Designing an antibody Fv against a ribonuclease P protein

The target was the protein component of ribonuclease P, the enzyme that trims the 5′ ends of precursor tRNAs, from Ignavibacteria. The sequence used may represent a single domain.

Target sequence: MLVLKSFGLSKSERIKKKNEISRLFNSGKRIYSNSRKLKAIFCFGEYDSGTIKIVTAVHKKAGNAVWRNRVKRLLRVSYRLNKKILTDIVKEKTLLIMISPNSINKKNKPKLNLDYVQLDVIELLEKIKKQILIENENGGKN

Starting Fv: VH: QVQLVQSGAEVKKPGSSVKVSCKASGYIFDDYNLHWVRQAPGQGLEWIGYINPHDGSAEYNQKFKDKATITADESTNTAYMELSSLRSEDTAVYYCARLSGPSDYWGQGTLVTVSS VL: DIQMTQSPSTLSASVGDRVTITCSASSSSKLFHWYQQKPGKAPKLLIYTASNLASGVPARFSGSGSGTEFTLTISSLQPDDFATYYCHQSYGGRVTFGQGTKVEVK

In silico complex, binder last:
Amino acid sequence: MLVLKSFGLSKSERIKKKNEISRLFNSGKRIYSNSRKLKAIFCFGEYDSGTIKIVTAVHKKAGNAVWRNRVKRLLRVSYRLNKKILTDIVKEKTLLIMISPNSINKKNKPKLNLDYVQLDVIELLEKIKKQILIENENGGKN
Amino acid sequence: QVQLVQSGAEVKKPGSSVKVSCKASGYIFDDYNLHWVRQAPGQGLEWIGYINPHDGSAEYNQKFKDKATITADESTNTAYMELSSLRSEDTAVYYCARLSGPSDYWGQGTLVTVSS
Amino acid sequence: DIQMTQSPSTLSASVGDRVTITCSASSSSKLFHWYQQKPGKAPKLLIYTASNLASGVPARFSGSGSGTEFTLTISSLQPDDFATYYCHQSYGGRVTFGQGTKVEVK
Repeated sequence: MLVLKSFGLSKSERIKKKNEISRLFNSGKRIYSNSRKLKAIFCFGEYDSGTIKIVTAVHKKAGNAVWRNRVKRLLRVSYRLNKKILTDIVKEKTLLIMISPNSINKKNKPKLNLDYVQLDVIELLEKIKKQILIENENGGKN
Repeated sequence: QVQLVQSGAEVKKPGSSVKVSCKASGYIFDDYNLHWVRQAPGQGLEWIGYINPHDGSAEYNQKFKDKATITADESTNTAYMELSSLRSEDTAVYYCARLSGPSDYWGQGTLVTVSS
Repeated sequence: DIQMTQSPSTLSASVGDRVTITCSASSSSKLFHWYQQKPGKAPKLLIYTASNLASGVPARFSGSGSGTEFTLTISSLQPDDFATYYCHQSYGGRVTFGQGTKVEVK
């Protein structure tokens, strides 16, 4: 319990506003983990704060509420444990990220744990980092 | 804080079996695979296998599939590894570990000595 | 399973030396780490995901590589760095360790 409180995401790290979610869907870049178990959408927000905000989204058809809530929790924990991949390079603009299951659902993976998803989360974060660094070299045109 | 506490050293005769325990605390036990790794005196690290406590499934290094049995008890947050048909070359320190990075946690190790 | 070949097996060095340890995987590694182990102690994570420095690890340690070839570098060896180093990879939850590199006093 005590350890879990130290790993919680702050309010400033969570996407809550409809316009931020809209921006992700309208302007976000879509990427997949190598196994395609997971996917992410990311973009920069309008506000220059240098924070990273995330949301985890699991479609209702992917599983029942218990399964979906467990997946959301495991994805948030996986991000929290690995967010240093991105925090060292995000300095000026807010980075918005949505992380979701892609090919996995309750039917094909009814019981999963962190280790099943963590590599895929790391891969998504590394791909986002690579894309950001490429854009910074090119003058941040997009 | 995450802790993995293993059972004490064992001295065993060839042909017998041993069961090593690993009690976890400070995290949600069924969220992570728990691995077993051995190290014979003066030798490198060998991966034995892991347990997924959430579904009870285990995976093994092929070398150990007929030697080791890994189980877990969610009610006590404890994993077990049983070694059967012990031989002198099974003398080693046996570790349990949570190898999920970027922070790994290892038990203190359990010395199993197999001698007549 | 992916096989890991670590080189060299033993390395004699002096304080202040630049030390390089390499690890080759039989196929492209998905998750790659470096560990340090001192006698009588459990291994300690140094580098995760090929190049990320673990918390509390001195900046003289660095990791590089991708695909099948990985390198651990100690830029200026210190007395505390005489130890055995292991590469580690996982694929589908299954783990392989390299055979280890012992770094000894010259």

The site was a largely helical surface, taking in residues between Arg70 and Asp88 and between Leu114 and Lys129, along with the loop around Lys111. Antibody residues are marked VH or VL and numbered sequentially along each chain, without an antibody numbering scheme; unmarked residues belong to the target. All structures and binding effects here were computed estimates that only experiments could confirm.

1. The first trial changed VH aspartate 30 to threonine and VH histidine 54 to alanine. VH Asp30, in CDR-H1, had a backbone hydrogen bond with Arg70, while VH His54, in CDR-H2, lay against Arg70, Lys111 and Leu112. The variant was predicted to outperform the starting design and became the current lead. VH Thr30 kept the hydrogen bond, and VH Ala54 touched only Lys111. A smaller side chain may have fitted more easily beside the target loop, but either edit could have been responsible.

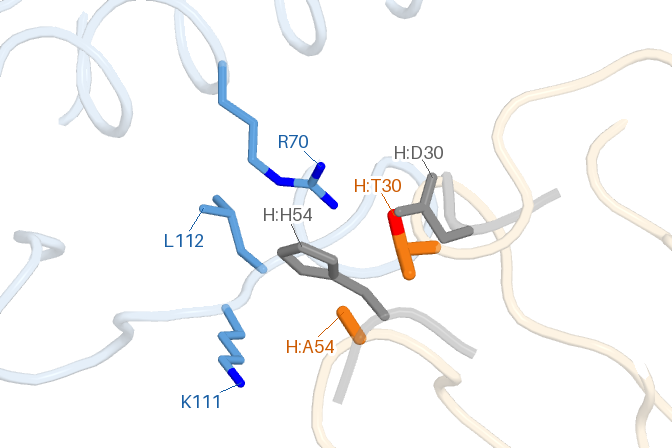
VH histidine 54 to alanine and VH aspartate 30 to threonine near Arg70, Lys111 and Leu112, with old side chains gray, new ones orange and target residues blue. Only one of the repeated predictions is pictured each time, with dashes for its possible hydrogen bonds; only those that persist from model to model count as bonds in the text.

2. Next came VL asparagine 52 to tyrosine, at a CDR-L2 position with no lasting target contact. One would expect this variant to bind more tightly than the current lead, and the edit was kept. VL Tyr52 rested on Ile85 and hydrogen-bonded to Glu126 and Lys129. Its longer reach probably helped, with a ring to cover a hydrophobic side chain and a hydroxyl to meet charged ones.

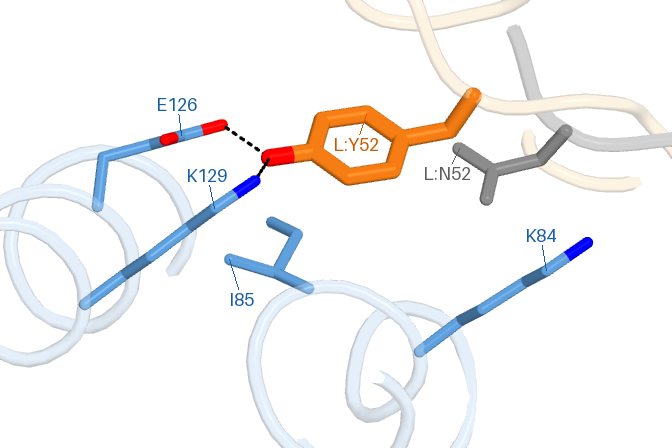
VL asparagine 52 to tyrosine, with Lys84, Ile85, Glu126 and Lys129.

3. This trial paired VH tyrosine 32 to lysine with VL leucine 31 to valine. The old residues touched Leu114 and Leu119, respectively. In short, the prediction was worse binding, so the current lead stayed. Both contacts survived, and VH Lys32 added a salt bridge with Asp115, but VH Asp31 left Leu74 and VL Tyr52 lost its bond to Lys129. The new charge pair apparently did not make up for disturbances elsewhere.

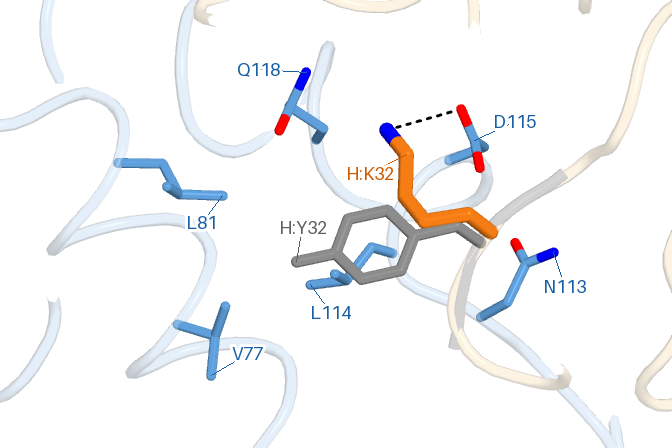
VH tyrosine 32 to lysine, with Val77, Leu114 and Asp115.

4. Both edits lay in CDR-H1: VH isoleucine 28 to leucine and VH aspartate 31 to tyrosine. VH Ile28 only grazed Arg73, whereas VH Asp31 formed salt bridges with Arg70 and Arg73, touched Leu74 and bonded backbone to backbone with Leu114. The variant underperformed the current lead in the prediction and was dropped. VH Leu28 remained peripheral. VH Tyr31 reached the same partners and hydrogen-bonded to Arg73, but a neutral ring cannot form salt bridges, which was the likeliest cost.

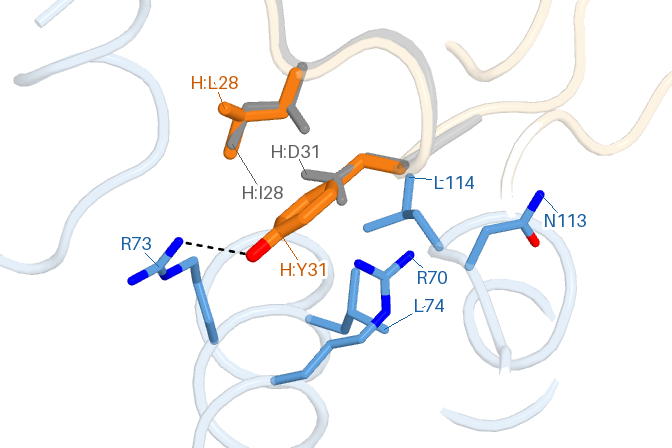
VH aspartate 31 to tyrosine and VH isoleucine 28 to leucine, with Arg70, Arg73, Leu74 and Leu114.

5. The edits were VH serine 103 to alanine, at a CDR-H3 position without steady contact, and VL lysine 30 to tyrosine, where the CDR-L1 lysine lay on Leu119. Tighter binding than the current lead's was expected, and both were carried forward. VH Ala103 stayed clear of the target, while VL Tyr30 spread across Leu119, Ile122, Glu123 and Glu126. Covering more of this helix may have helped, though an indirect effect of the alanine could not be excluded.

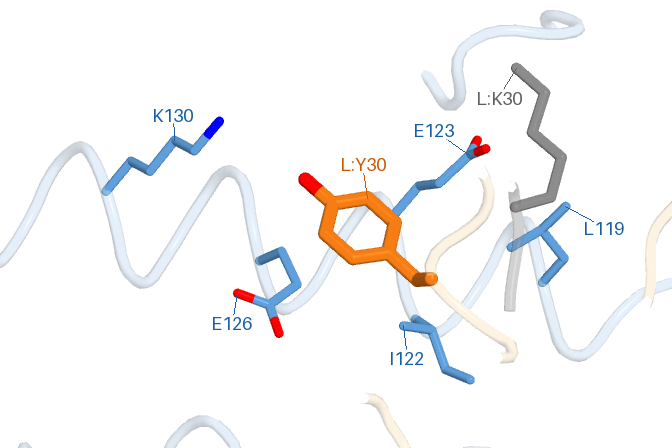
VL lysine 30 to tyrosine, with the old binder laid onto the new pose beside Leu119, Ile122, Glu123 and Glu126.

6. Here VL leucine 31 to valine accompanied VL tyrosine 52 to glutamine. The leucine touched Leu119, and the tyrosine by now lay against Lys84 and Ile85. The computed verdict was much worse binding, and neither edit was kept. VL Val31 still met Leu119, but VL Gln52 merely brushed Lys84, and several contacts elsewhere lapsed. Losing the ring on Ile85 plausibly mattered, in keeping with trial 2, although the valine may have contributed.

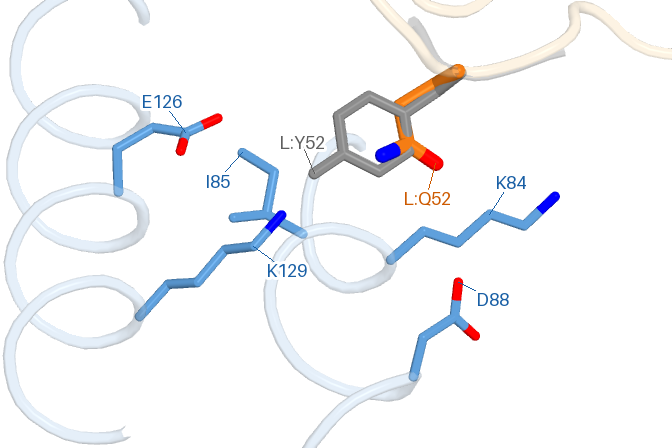
VL tyrosine 52 to glutamine, with Lys84, Ile85, Glu126 and Lys129.

7. This trial combined VH serine 100 to glycine with VL tyrosine 30 to valine. The CDR-H3 serine hydrogen-bonded to Asp115 and, through its backbone, to Gln118; the tyrosine covered the helix from Leu119 to Glu126. The modelled binder fell short of the current lead and was discarded. VH Gly100 kept only the backbone bond, and VL Val30 scarcely reached Leu119 and Ile122. The missing serine hydroxyl was a plausible cause, though the two losses were not separated.

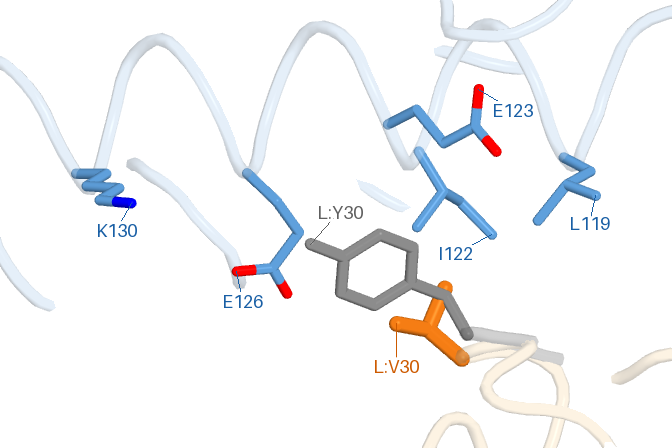
VL tyrosine 30 to valine, with Leu119, Ile122, Glu123 and Glu126.

8. The next pair was VH glycine 101 to serine and VL tyrosine 91 to serine. The glycine lightly touched Leu81 and Gln118, and the CDR-L3 tyrosine rested on Leu119. One would expect weaker binding than with the current lead, which was retained. VH Ser101 bonded to Gln118, but VH Ser100 lost its own bond there, and VL Ser91 had no stable contact. Exchanging hydrogen bonds probably gained little, while Leu119 lost some cover.

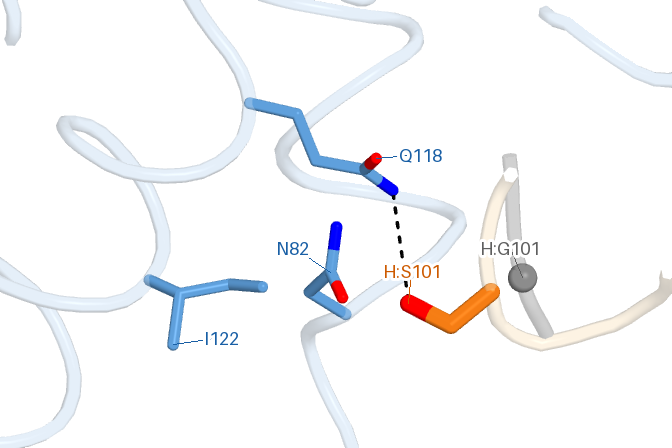
VH glycine 101 to serine, with Asn82, Gln118 and Ile122.

9. In CDR-H2, VH asparagine 52 to tyrosine came with VH aspartate 55 to asparagine. VH Asn52 hydrogen-bonded to Asn113 and the Lys111 backbone, and VH Asp55 leaned on Lys111. Put briefly, binding was likely worse in the model, and the pair was dropped. VH Tyr52 lay along Lys111 to Asn113 and bonded to the Leu112 backbone instead, while VH Asn55 and VH Ala54 lost touch with Lys111. This lysine-bearing loop may have preferred the compact amide, the negative charge, or both.

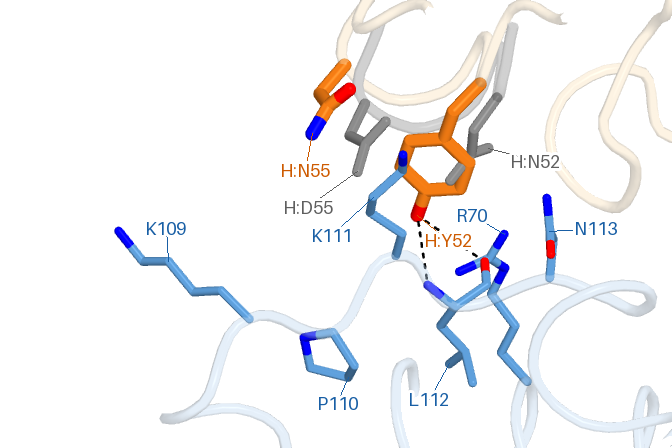
VH asparagine 52 to tyrosine and VH aspartate 55 to asparagine, with Lys109, Lys111, Leu112 and Asn113.

10. This trial made VH aspartate 31 to serine and VL leucine 31 to isoleucine. The aspartate paired with Arg70 and Arg73, and the leucine touched Leu119. The variant was predicted to underperform the current lead by a wide margin and was discarded. It could not be placed reliably on the target, so its contacts offered no explanation. Removing the negative charge was a reasonable suspect, given trial 4.

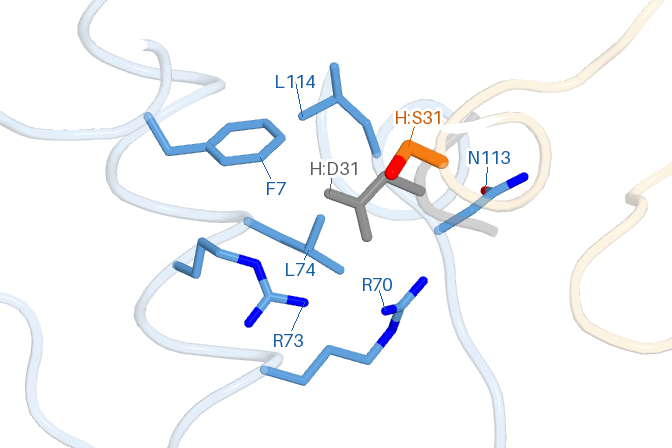
VH aspartate 31 to serine, with Arg70, Arg73, Leu74 and Leu114.

11. The single edit was VL tyrosine 48 to alanine, at a framework position that just brushed Lys84. The variant would be expected to bind more weakly, so the current lead stood. VL Ala48 had no steady contact, VL Tyr91 left Leu119, and VH Asn52 lost its bond to Lys111. Such distant changes suggested that the ring had helped support the binding loops.

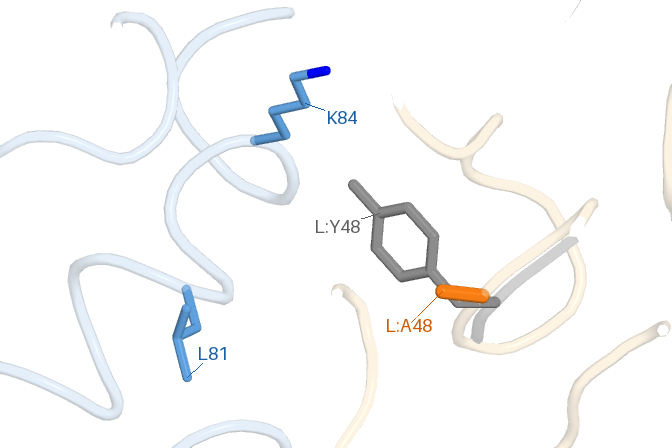
VL tyrosine 48 to alanine, with Leu81 and Lys84.

12. VH glycine 101 to arginine was paired with VL tyrosine 30 to aspartate. The glycine sat lightly against Leu81 and Gln118, and the tyrosine spanned Leu119 to Glu126. The short answer was far worse predicted binding, and neither edit stayed. VH Arg101 reached Ile122, VL Asp30 touched only Leu119, and VH Ser100 lost its bond to Gln118. The arginine may have crowded CDR-H3, and the aspartate may have been repelled by Glu123 and Glu126.

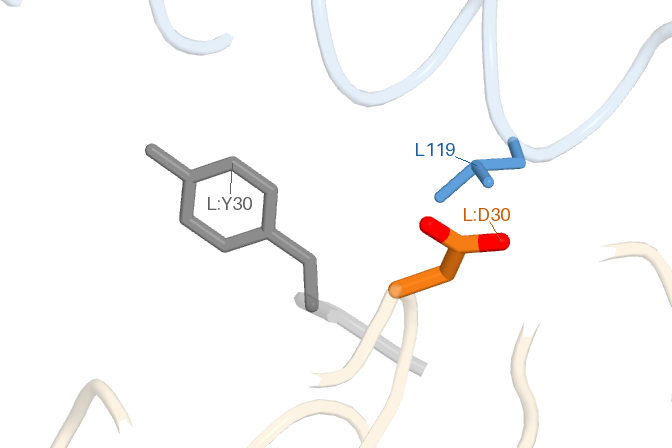
VL tyrosine 30 to aspartate beside Leu119, with the old binder laid onto the new pose.

13. The edits were VH tyrosine 27 to phenylalanine, at a CDR-H1 position with no steady contact, and VL tyrosine 30 to serine, again replacing the ring on the Leu119 helix. The modelled variant performed about like the current lead, which stayed. VH Phe27 remained out of contact and VL Ser30 hardly met Leu119, while VH Ala103 gained contact with Leu81. The contacts did not readily explain the tie, which cautioned against crediting VL Tyr30 alone for trial 5.

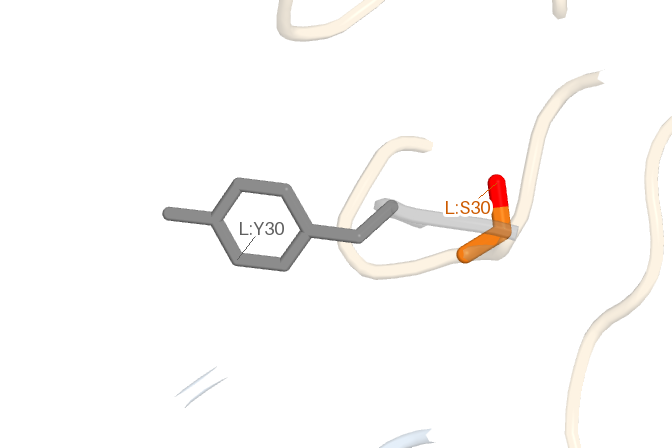
VL tyrosine 30 to serine, with the old binder laid onto the new pose and no target residue near enough to draw.

14. Next was VL leucine 53 to phenylalanine, at a CDR-L2 position without regular target contact. One would expect about the same affinity as the current lead, and the edit was not adopted. VL Phe53 also stayed off the target, so its ring presumably had nothing to cover.

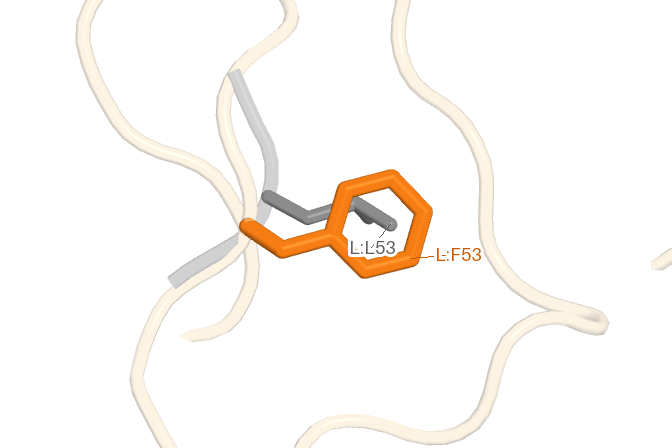
VL leucine 53 to phenylalanine, with no target residue near enough to draw.

15. This trial joined VH aspartate 31 to valine with VH asparagine 33 to threonine. The aspartate engaged Arg70 and Arg73, and its CDR-H1 neighbor hydrogen-bonded to Asn113 and, by its backbone, to Asp115. In brief, the model pointed to worse binding, and both were dropped. VH Val31 lay on Arg73 and Val77, and VH Thr33 bonded to Asp115 but only touched Asn113. VH Tyr32 and VH Tyr50 gained hydrogen bonds while VH Asn52 lost its own. The rearrangement probably failed to replace the salt bridges.

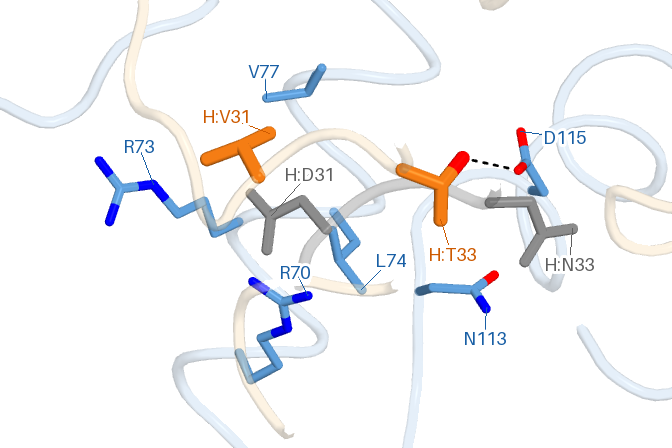
VH aspartate 31 to valine and VH asparagine 33 to threonine, with Arg70, Arg73, Val77, Asn113 and Asp115.

16. The edit was VL leucine 31 to glutamate, where the leucine rested on Leu119. The variant was computed to perform about as well as the current lead, which was kept. VL Glu31 still lay against Leu119, perhaps using the hydrocarbon part of its side chain much as leucine had.

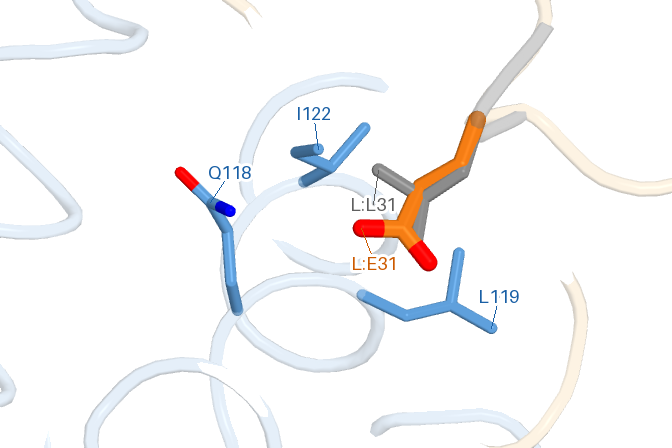
VL leucine 31 to glutamate, with Gln118, Leu119 and Ile122.

17. VH alanine 54 to tryptophan came with VH glycine 101 to leucine. The alanine touched Lys111, and the glycine grazed Leu81 and Gln118. One would expect much weaker binding than with the current lead, and the pair was rejected. VH Trp54 reached Arg70, Lys111 and Leu112, and VH Leu101 met Ile122, but VH Asn52 and VH Ser100 lost their bonds to Lys111 and Asp115. Bulk at either position may have displaced these polar contacts.

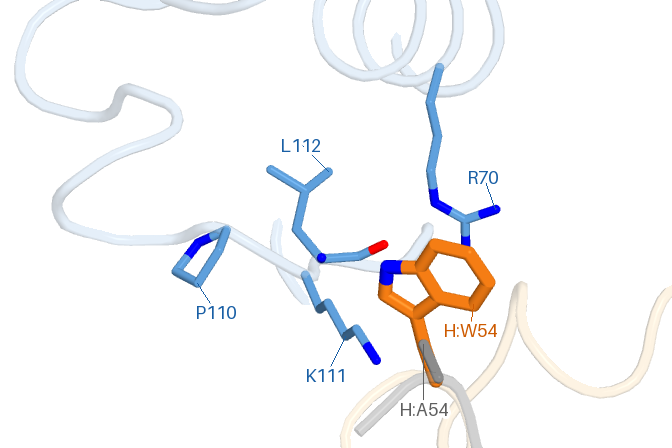
VH alanine 54 to tryptophan, with Arg70, Pro110, Lys111 and Leu112.

The best design overall came from trial 5 and was predicted to bind far better than the start, with a confidently modelled interface. It carried VH Thr30, VH Ala54, VH Ala103, VL Tyr30 and VL Tyr52.

Final Fv: VH: QVQLVQSGAEVKKPGSSVKVSCKASGYIFTDYNLHWVRQAPGQGLEWIGYINPADGSAEYNQKFKDKATITADESTNTAYMELSSLRSEDTAVYYCARLSGPADYWGQGTLVTVSS VL: DIQMTQSPSTLSASVGDRVTITCSASSSSYLFHWYQQKPGKAPKLLIYTASYLASGVPARFSGSGSGTEFTLTISSLQPDDFATYYCHQSYGGRVTFGQGTKVEVK

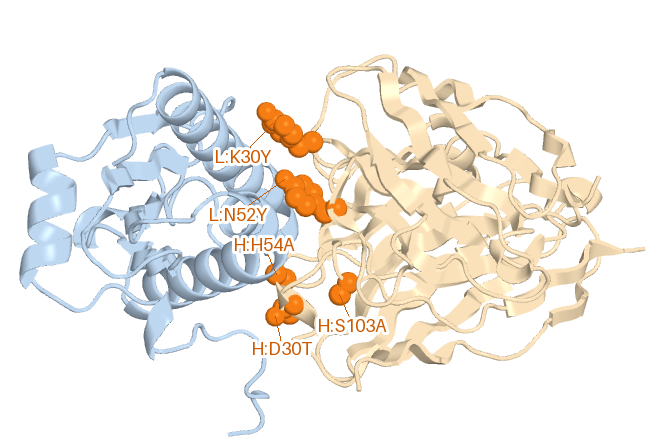
The whole final complex, with the target pale blue, the binder pale orange and side chains that differ from the start as orange spheres.

For this target, the predictions favored a polar network on VH: an acidic VH Asp31 facing Arg70 and Arg73, and compact hydrogen-bonding residues, VH Asn33, VH Asn52 and VH Ser100, along Lys111 to Gln118. Beside these, VH Tyr32 covered Leu114 and VH Pro102 covered Leu81. On VL they favored aromatic rings, most clearly VL Tyr52 against Lys84 and Ile85, with VL Tyr48 as likely support and VL Tyr91 on Leu119. VL Tyr30 covered the adjoining helix but did not appear indispensable, and VL position 31 accepted leucine or glutamate.

The predictions argued against removing the charge at VH position 31, replacing VH Gly101 or putting bulk at VH position 54, although each warning rested on paired edits. New contacts tended not to help when they came at the expense of the existing salt bridges and hydrogen bonds.